Shaping a Minibinder for a DinB-like Protein

Let's begin with a tryptophan. It is the largest side chain in our site, and it lies on a helix in a patch rich in leucine, isoleucine and lysine. The site belongs to a DinB-like domain-containing protein from Spirochaetota, and the binder is a 91-residue miniprotein. All the structures and binding outcomes here are computational predictions, and none has been measured experimentally.

Here is the target: MSFYTIKNELELFYDTLYEYEDLILQIPKKIIDYRPDTDSWTIREHIAHTADKELSEYITFISSITIQSTVDNDNFLACRKYDLNNIYNILDQIRKTRSLLYKQIKWINQNEWDSIFIGKTTGLRKPLTVWLDNFSNHGHEHLDYIKRNIKIWYEKNFSA

And here is the starting binder: MSEIEGLSDEEATKIHKKNLILVLEGQIVQVQGGNPSELIQLFIEFLQLLSAVFFPDEEFNELLDRLKKAHDNGEDNMVDILKEMKDYLKQ

This is the structural model for those sequences.
Amino acid sequence: MSFYTIKNELELFYDTLYEYEDLILQIPKKIIDYRPDTDSWTIREHIAHTADKELSEYITFISSITIQSTVDNDNFLACRKYDLNNIYNILDQIRKTRSLLYKQIKWINQNEWDSIFIGKTTGLRKPLTVWLDNFSNHGHEHLDYIKRNIKIWYEKNFSA
Amino acid sequence: MSEIEGLSDEEATKIHKKNLILVLEGQIVQVQGGNPSELIQLFIEFLQLLSAVFFPDEEFNELLDRLKKAHDNGEDNMVDILKEMKDYLKQ
């Protein structure tokens, strides 16, 4: 993956945070905890999952670039023990995690990008470029689910 | 069902302490290696984020504040403070 492609992914990745913030500011608070069906998550759950997954991935990233021991974060998403009620604190976590990742990546020499691998020491590791693409796609996937929840709520609560 | 169901508070705290210790060990290596001030600052910011999200402990936060001040002032005791932070988590 070229230097321009990696830079563009980070910028686009940052821009999806602004979309999360815009959507949360525009919708009535009661939609945040709406569950469209038994198999679907609420907007709050999508945002909380995104925040925790990204932080877990950033820990893996840091461990990989410092050549430290592997981090067992299989249960990391289940280890969040404080409440998820304040959506703006969850969004602030996403902002801070993405800002740290962006700043850290800028310190990696361009000629080293293809030789950096992210993941556990004993498992399958991904090149940095693949890891970033997966990171970005995950954010976009949950943004799409949030938009679906909003659409379904308005369809069920507004009639002609 | 929600994927947010989790471990007991004691089990979660144990995992968070292990993650904090790993990050602290990495920062000791970076400080001893003479890494740029900006990279050391990013690690301090990362420790602050982890503490705020998963380990809101007043004594640990006071040690973090001491670490931040030592870095900002260019003091040569950062490794000593980092080791004190590790020892606190191992209690």

That tryptophan is the target's Trp107, and the binder meets it with Pro36 from a loop and Glu38 and Leu39 from its second helix. Further along that helix, Phe46, Leu49, Leu50 and Phe54 cover a hydrophobic stretch that includes the target's Leu55, Ile59 and Leu100. Mutations are always in the binder, and each candidate is built on and compared with the best design so far, which I call the template.

We begin with Asp9Ala, Leu49Glu and Phe54Val, which together rank far worse. No reliable complex emerges. Asp9, on the first helix, is peripheral, but Leu49 and Phe54 both rest against the target's Leu55 in the template. A charge and a smaller side chain plausibly make a poor cover for that leucine.

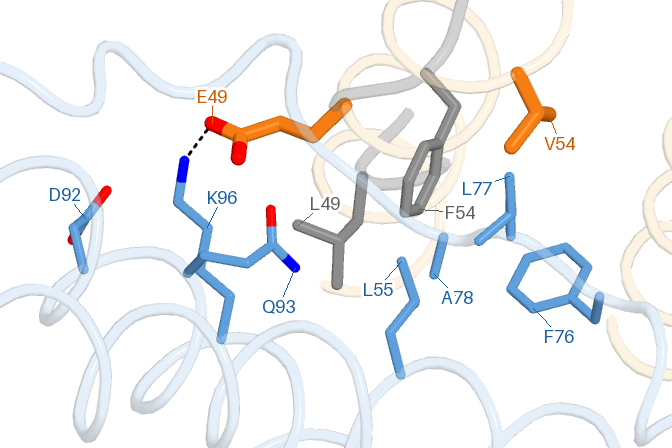
Phe54Val and Leu49Glu near the target's Leu55, Phe76 and Lys96, with old side chains gray, new ones orange and target residues blue. Each close-up shows one of several predicted models, with close polar atoms joined by dashes; the discussion ignores those that don't recur across predictions.

The candidate with Glu5Ser, Phe46Trp and Leu50Lys is predicted to be very harmful, and its placement is also uncertain. Glu5, in the opening loop, only grazes the target, whereas Phe46 and Leu50 share the target's Ile59. Extra bulk or a buried charge could each upset that packing.

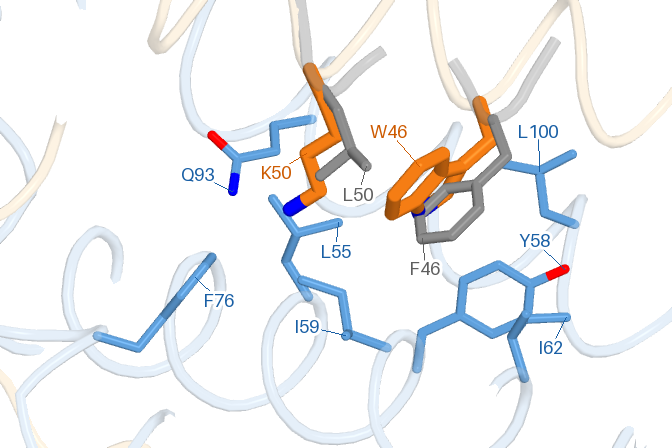
Phe46Trp and Leu50Lys, overlaid on the earlier pose, near the target's Leu55, Tyr58, Ile59 and Ile62.

Glu5Ile with Leu42Trp underperforms badly in silico. Ile5 makes no lasting contact. On the second helix, Trp42 keeps the leucine's partner, the target's Lys103, and adds Gln104 and Trp107. However, the binder's Glu38 loses Trp107 and its Leu50 loses Ile59, so the larger ring may gain contacts at its neighbors' expense.

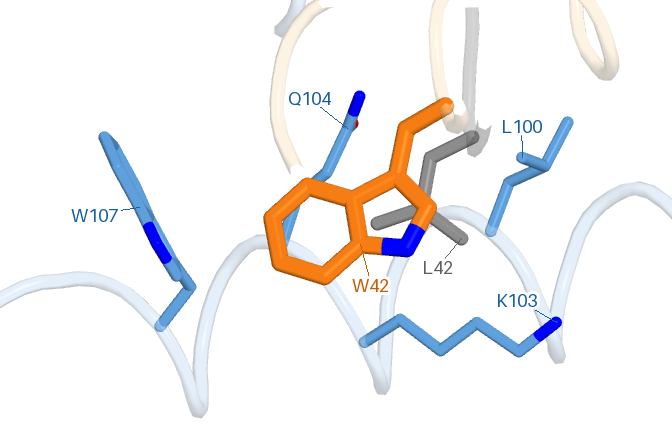
Leu42Trp beside the target's Lys103, Gln104 and Trp107.

Combining Leu42His with Phe46Val is expected to reduce affinity sharply. His42 still meets the target's Lys103. But where Phe46 spans the target's Tyr58, Ile59, Ile62 and Leu100, valine retains only Leu100, and nothing new covers Tyr58. That lost coverage may contribute.

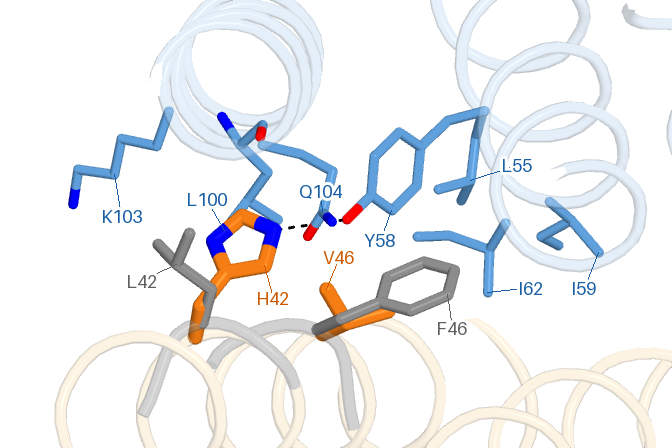
Phe46Val and Leu42His near the target's Tyr58, Ile62, Leu100 and Lys103.

Next come Leu22Arg and Glu45Val, which rank far worse and leave the binder without a dependable position. In the template, first-helix Leu22 lies against the target's Val71, a poor partner for arginine. Second-helix Glu45 brushes the target's Lys103, so valine also removes a potentially favorable charge.

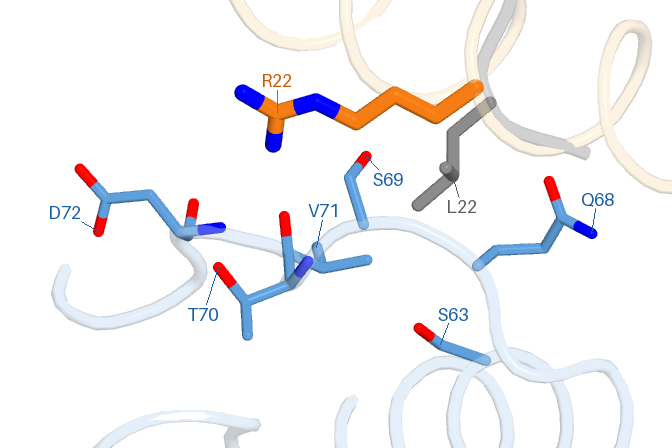
Leu22Arg, overlaid on the earlier pose, near the target's Thr70, Val71 and Asp72.

Glu25Arg, Glu38Gln and Leu49Phe are predicted to destabilize the complex severely. First-helix position 25 stays clear of the target, and Gln38 keeps the target's Trp107. Phe49 holds the target's Leu55 while trading Lys96 for Tyr58 and Leu100. The binder shifts, though: Pro36 and Leu39 leave Trp107, and Leu42 leaves the target's Lys103, which may outweigh the ring's gains.

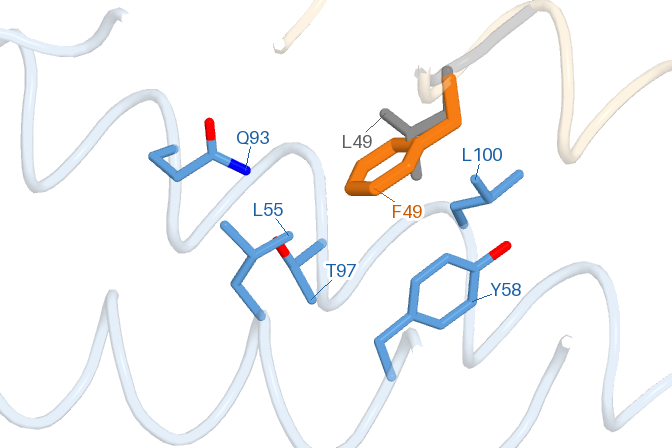
Leu49Phe near the target's Leu55, Tyr58 and Leu100, with the old binder overlaid on the new pose.

Glu5Ser with Phe54Tyr outperforms the template in silico. Ser5 gives up a faint contact with the target's Ala78. Tyr54 stays on the target's Leu55 but leaves Phe76 and Arg80. A hydroxyl may suit this partly polar edge, but the contacts themselves don't explain the gain. Both mutations go into the template.

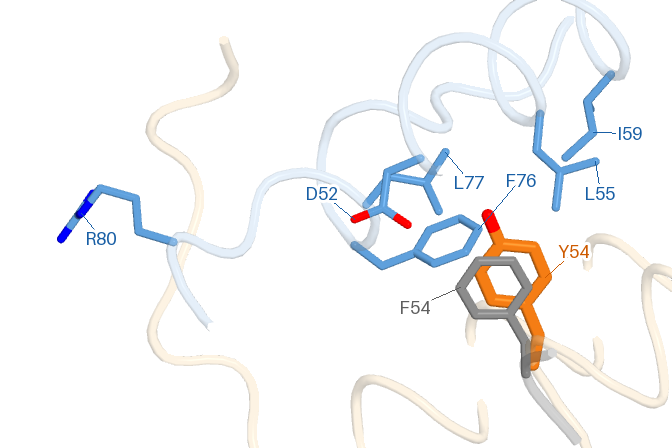
Phe54Tyr among the target's Asp52, Leu55, Phe76 and Arg80.

Two first-helix mutations, Ile15Leu and Glu25Leu, rank far worse. Neither position holds the target steadily, before or after. Still, the binder moves, and its Glu38 and Leu39 lose the target's Trp107, so any effect seems indirect.

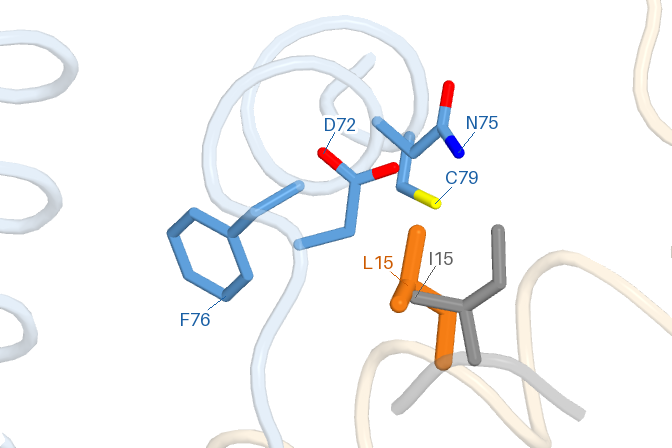
Ile15Leu near the target's Asn75, Phe76 and Cys79.

Now take Leu22Thr, Pro36Phe and Leu42Thr, expected to reduce affinity greatly. Thr22 keeps the target's Val71. In a shifted pose, Phe36 loses the proline's contact with the target's Trp107, and the shorter Thr42 keeps Gln104 but drops Lys103. Proline's rigidity may help hold the loop against the tryptophan.

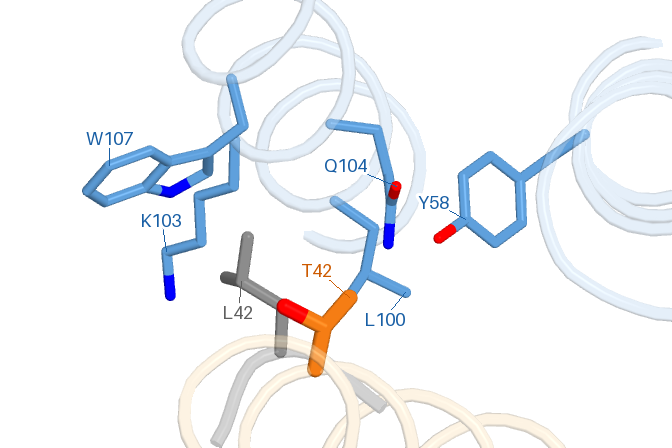
Leu42Thr near the target's Lys103, Gln104 and Trp107.

The pairing of Leu7Ile and Leu50Glu ranks worse. Position 7, in the opening loop, remains marginal. Leu50 covers the target's Leu55 and Ile59, whereas glutamate only skims Leu55, and the binder slips, taking its Glu38 and Leu39 off Trp107. Both charges tried at position 50 accompany a loss, suggesting that it needs a nonpolar side chain.

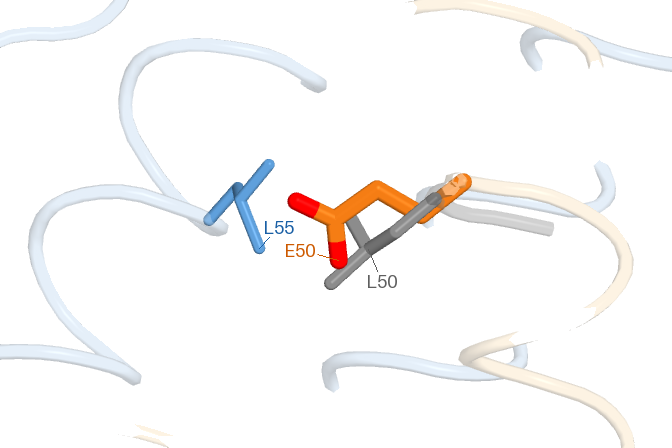
Leu50Glu beside the target's Leu55, with the old binder overlaid on the new pose.

Glu38Trp and Leu39Phe underperform in silico. Trp38 stays with the target's Trp107, but Phe39 turns to the target's Ile62 and Thr66, and the binder's Pro36 lets go of the tryptophan as the pose changes. Adding rings apparently disturbs the fit around it.

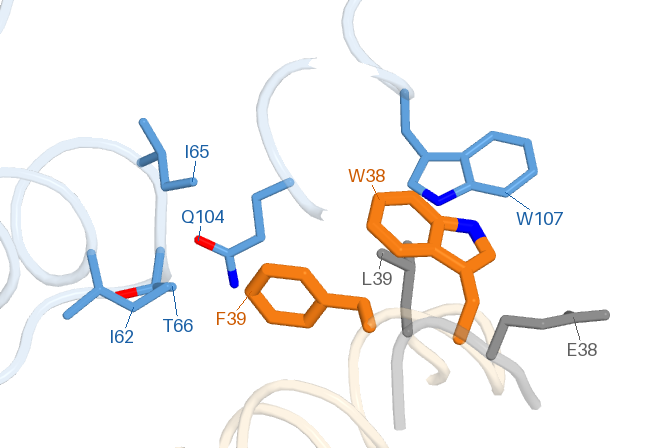
Leu39Phe and Glu38Trp near the target's Ile62, Thr66 and Trp107.

A candidate carrying Gln30Thr, Pro36Trp and Phe46Ile is predicted to be very harmful. First-helix Thr30 loses a light touch on the target's Thr66, and Trp36 loses Trp107. As the binder shifts, Ile46 keeps the target's Leu100 but gives up Tyr58, Ile59 and Ile62. With all three positions losing contact, we can't single one out.

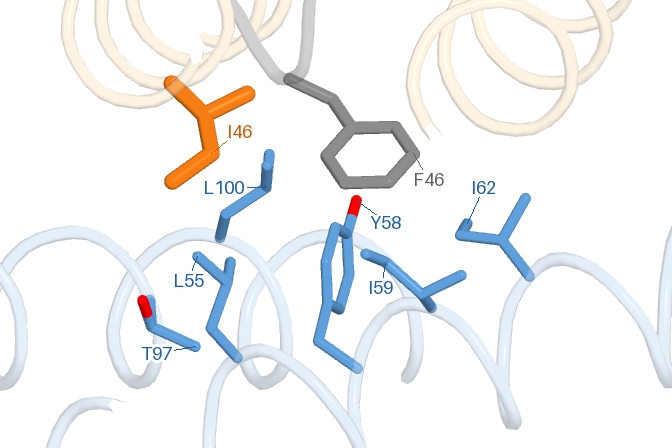
Phe46Ile near the target's Tyr58, Ile59, Ile62 and Leu100.

Ala12Val, Phe46Ile and Leu49Phe together are predicted to stabilize the complex. First-helix Val12 just reaches the target's Ala78 and Arg80. Ile46 leaves the target's Tyr58, Ile59 and Ile62 and sits on Leu100 and Gln104. Phe49 keeps the leucine's partners, the target's Leu55, Lys96 and Thr97, and adds Gln93 and Leu100. The binder resettles, bringing its Asn19, Val23 and Gln30 onto the target's Ile59, Ile62 and Thr66, respectively.

Notice that Phe46Ile and Leu49Phe have each appeared in a losing candidate. Moving the ring one helical turn may work only when both positions change, although the accompanying mutations differ too. All three mutations join the template.

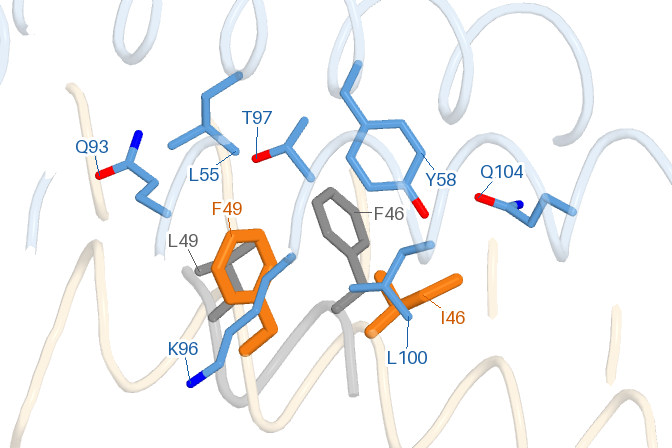
Leu49Phe and Phe46Ile against the target's Leu55, Lys96, Thr97, Leu100 and Gln104.

With Asp9Glu and Leu39Ala, the design ranks far worse. Position 9 grazes the target's Lys81 either way, but Ala39 loses the leucine's hold on the target's Trp107. Since the first mutation is so conservative, that missing hydrophobic contact is the likelier cause.

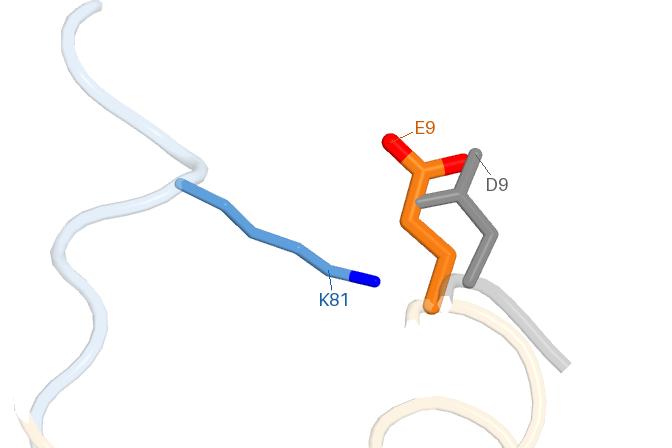
Asp9Glu beside the target's Lys81, with the old binder overlaid on the new pose.

Val12Ala, Ile15Leu and Leu22Phe, all on the first helix, underperform heavily in silico. Ala12 loses the valine's faint contacts, while Leu15 and Phe22 turn light touches on the target's Asn75 and Val71 into firmer ones. These contacts don't account for the drop.

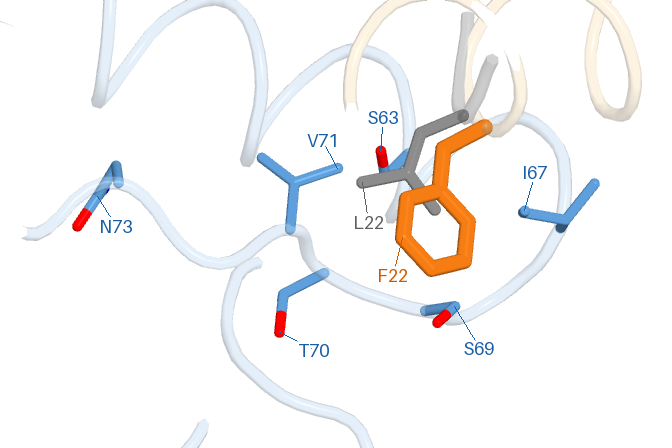
Leu22Phe near the target's Ile67, Thr70 and Val71.

Val23Leu, Gly26Val and Ile46His are expected to reduce affinity. On the first helix, position 23 moves from the target's Ile62 to Ile59, and Val26 presses against Ile62, Ser63 and Thr66, where glycine makes little contact. His46 keeps the target's Leu100, trades Gln104 for Tyr58 and Lys96, and hydrogen-bonds to Thr97. But the binder shifts, and its Gln30 loses the target's Thr66 while its Glu38 loses Trp107. The added bulk may push it out of register.

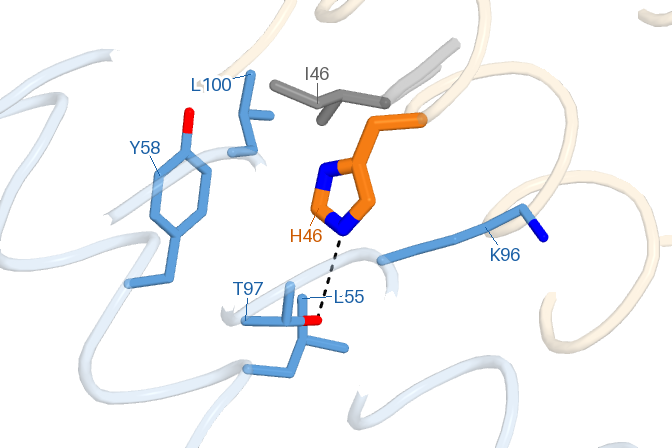
Ile46His near the target's Tyr58, Thr97 and Leu100, with the old binder overlaid on the new pose.

The combination of Ile4Asn, His16Asn and Asn19Lys is predicted to be harmless, ranking about level with the template. Loop position 4 swaps a glancing contact with the target's His49 for one with Ala78. On the first helix, Asn16 and Lys19 both skim the target's Cys79, and position 19 gives up Ile59. This edge seems tolerant of polar side chains, but the template stays as it is.

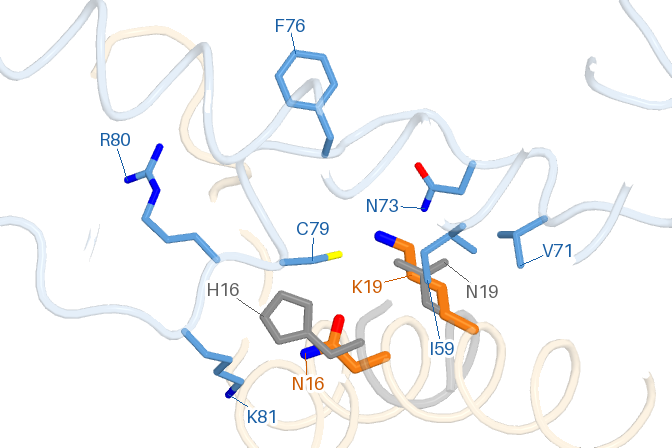
Asn19Lys and His16Asn near the target's Ile59 and Cys79.

The best design overall therefore carries Glu5Ser, Ala12Val, Phe46Ile, Leu49Phe and Phe54Tyr. It ranks better than the start, and its interface is predicted with confidence.

Here is its sequence: MSEISGLSDEEVTKIHKKNLILVLEGQIVQVQGGNPSELIQLFIEILQFLSAVYFPDEEFNELLDRLKKAHDNGEDNMVDILKEMKDYLKQ

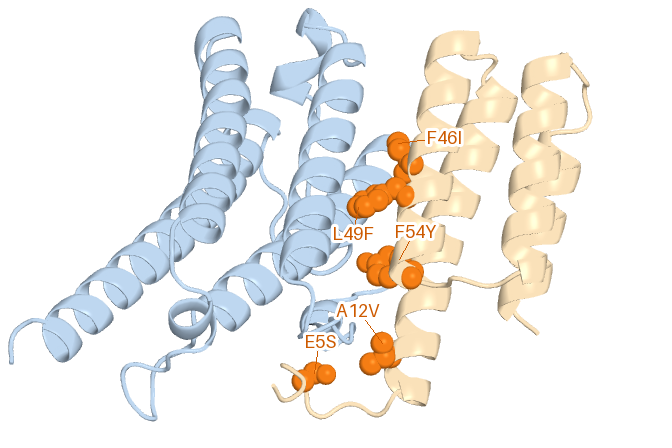
The final complex, with the target pale blue, the binder pale orange and side chains that differ from the start shown as orange spheres.

So what does this target want? The predictions favor a mostly hydrophobic second helix, secured at the target's Trp107 by the binder's Pro36, Glu38 and Leu39. Beside them, the binder's Leu42 meets the target's Lys103 and Gln104, and its Glu45 forms a salt bridge with Lys103. In the middle, they favor a branched Ile46 paired with an aromatic Phe49 over the target's Leu100. Beyond that, they favor a nonpolar Leu50 on the target's Ile59 and an aromatic Tyr54 on Leu55 and Ile59. The binder's Val23, Val29 and Gln30 add support along the target's Ile62, Ile67 and Thr66.

The predictions disfavor charges at binder positions 49 and 50, large rings at 36, 38 and 39, a shortened side chain at 39, and the replacements tried for Leu22 and Leu42. Because every candidate changes several residues, these preferences are inferences. The most useful may be to judge a new contact by what it displaces, especially around the target's tryptophan.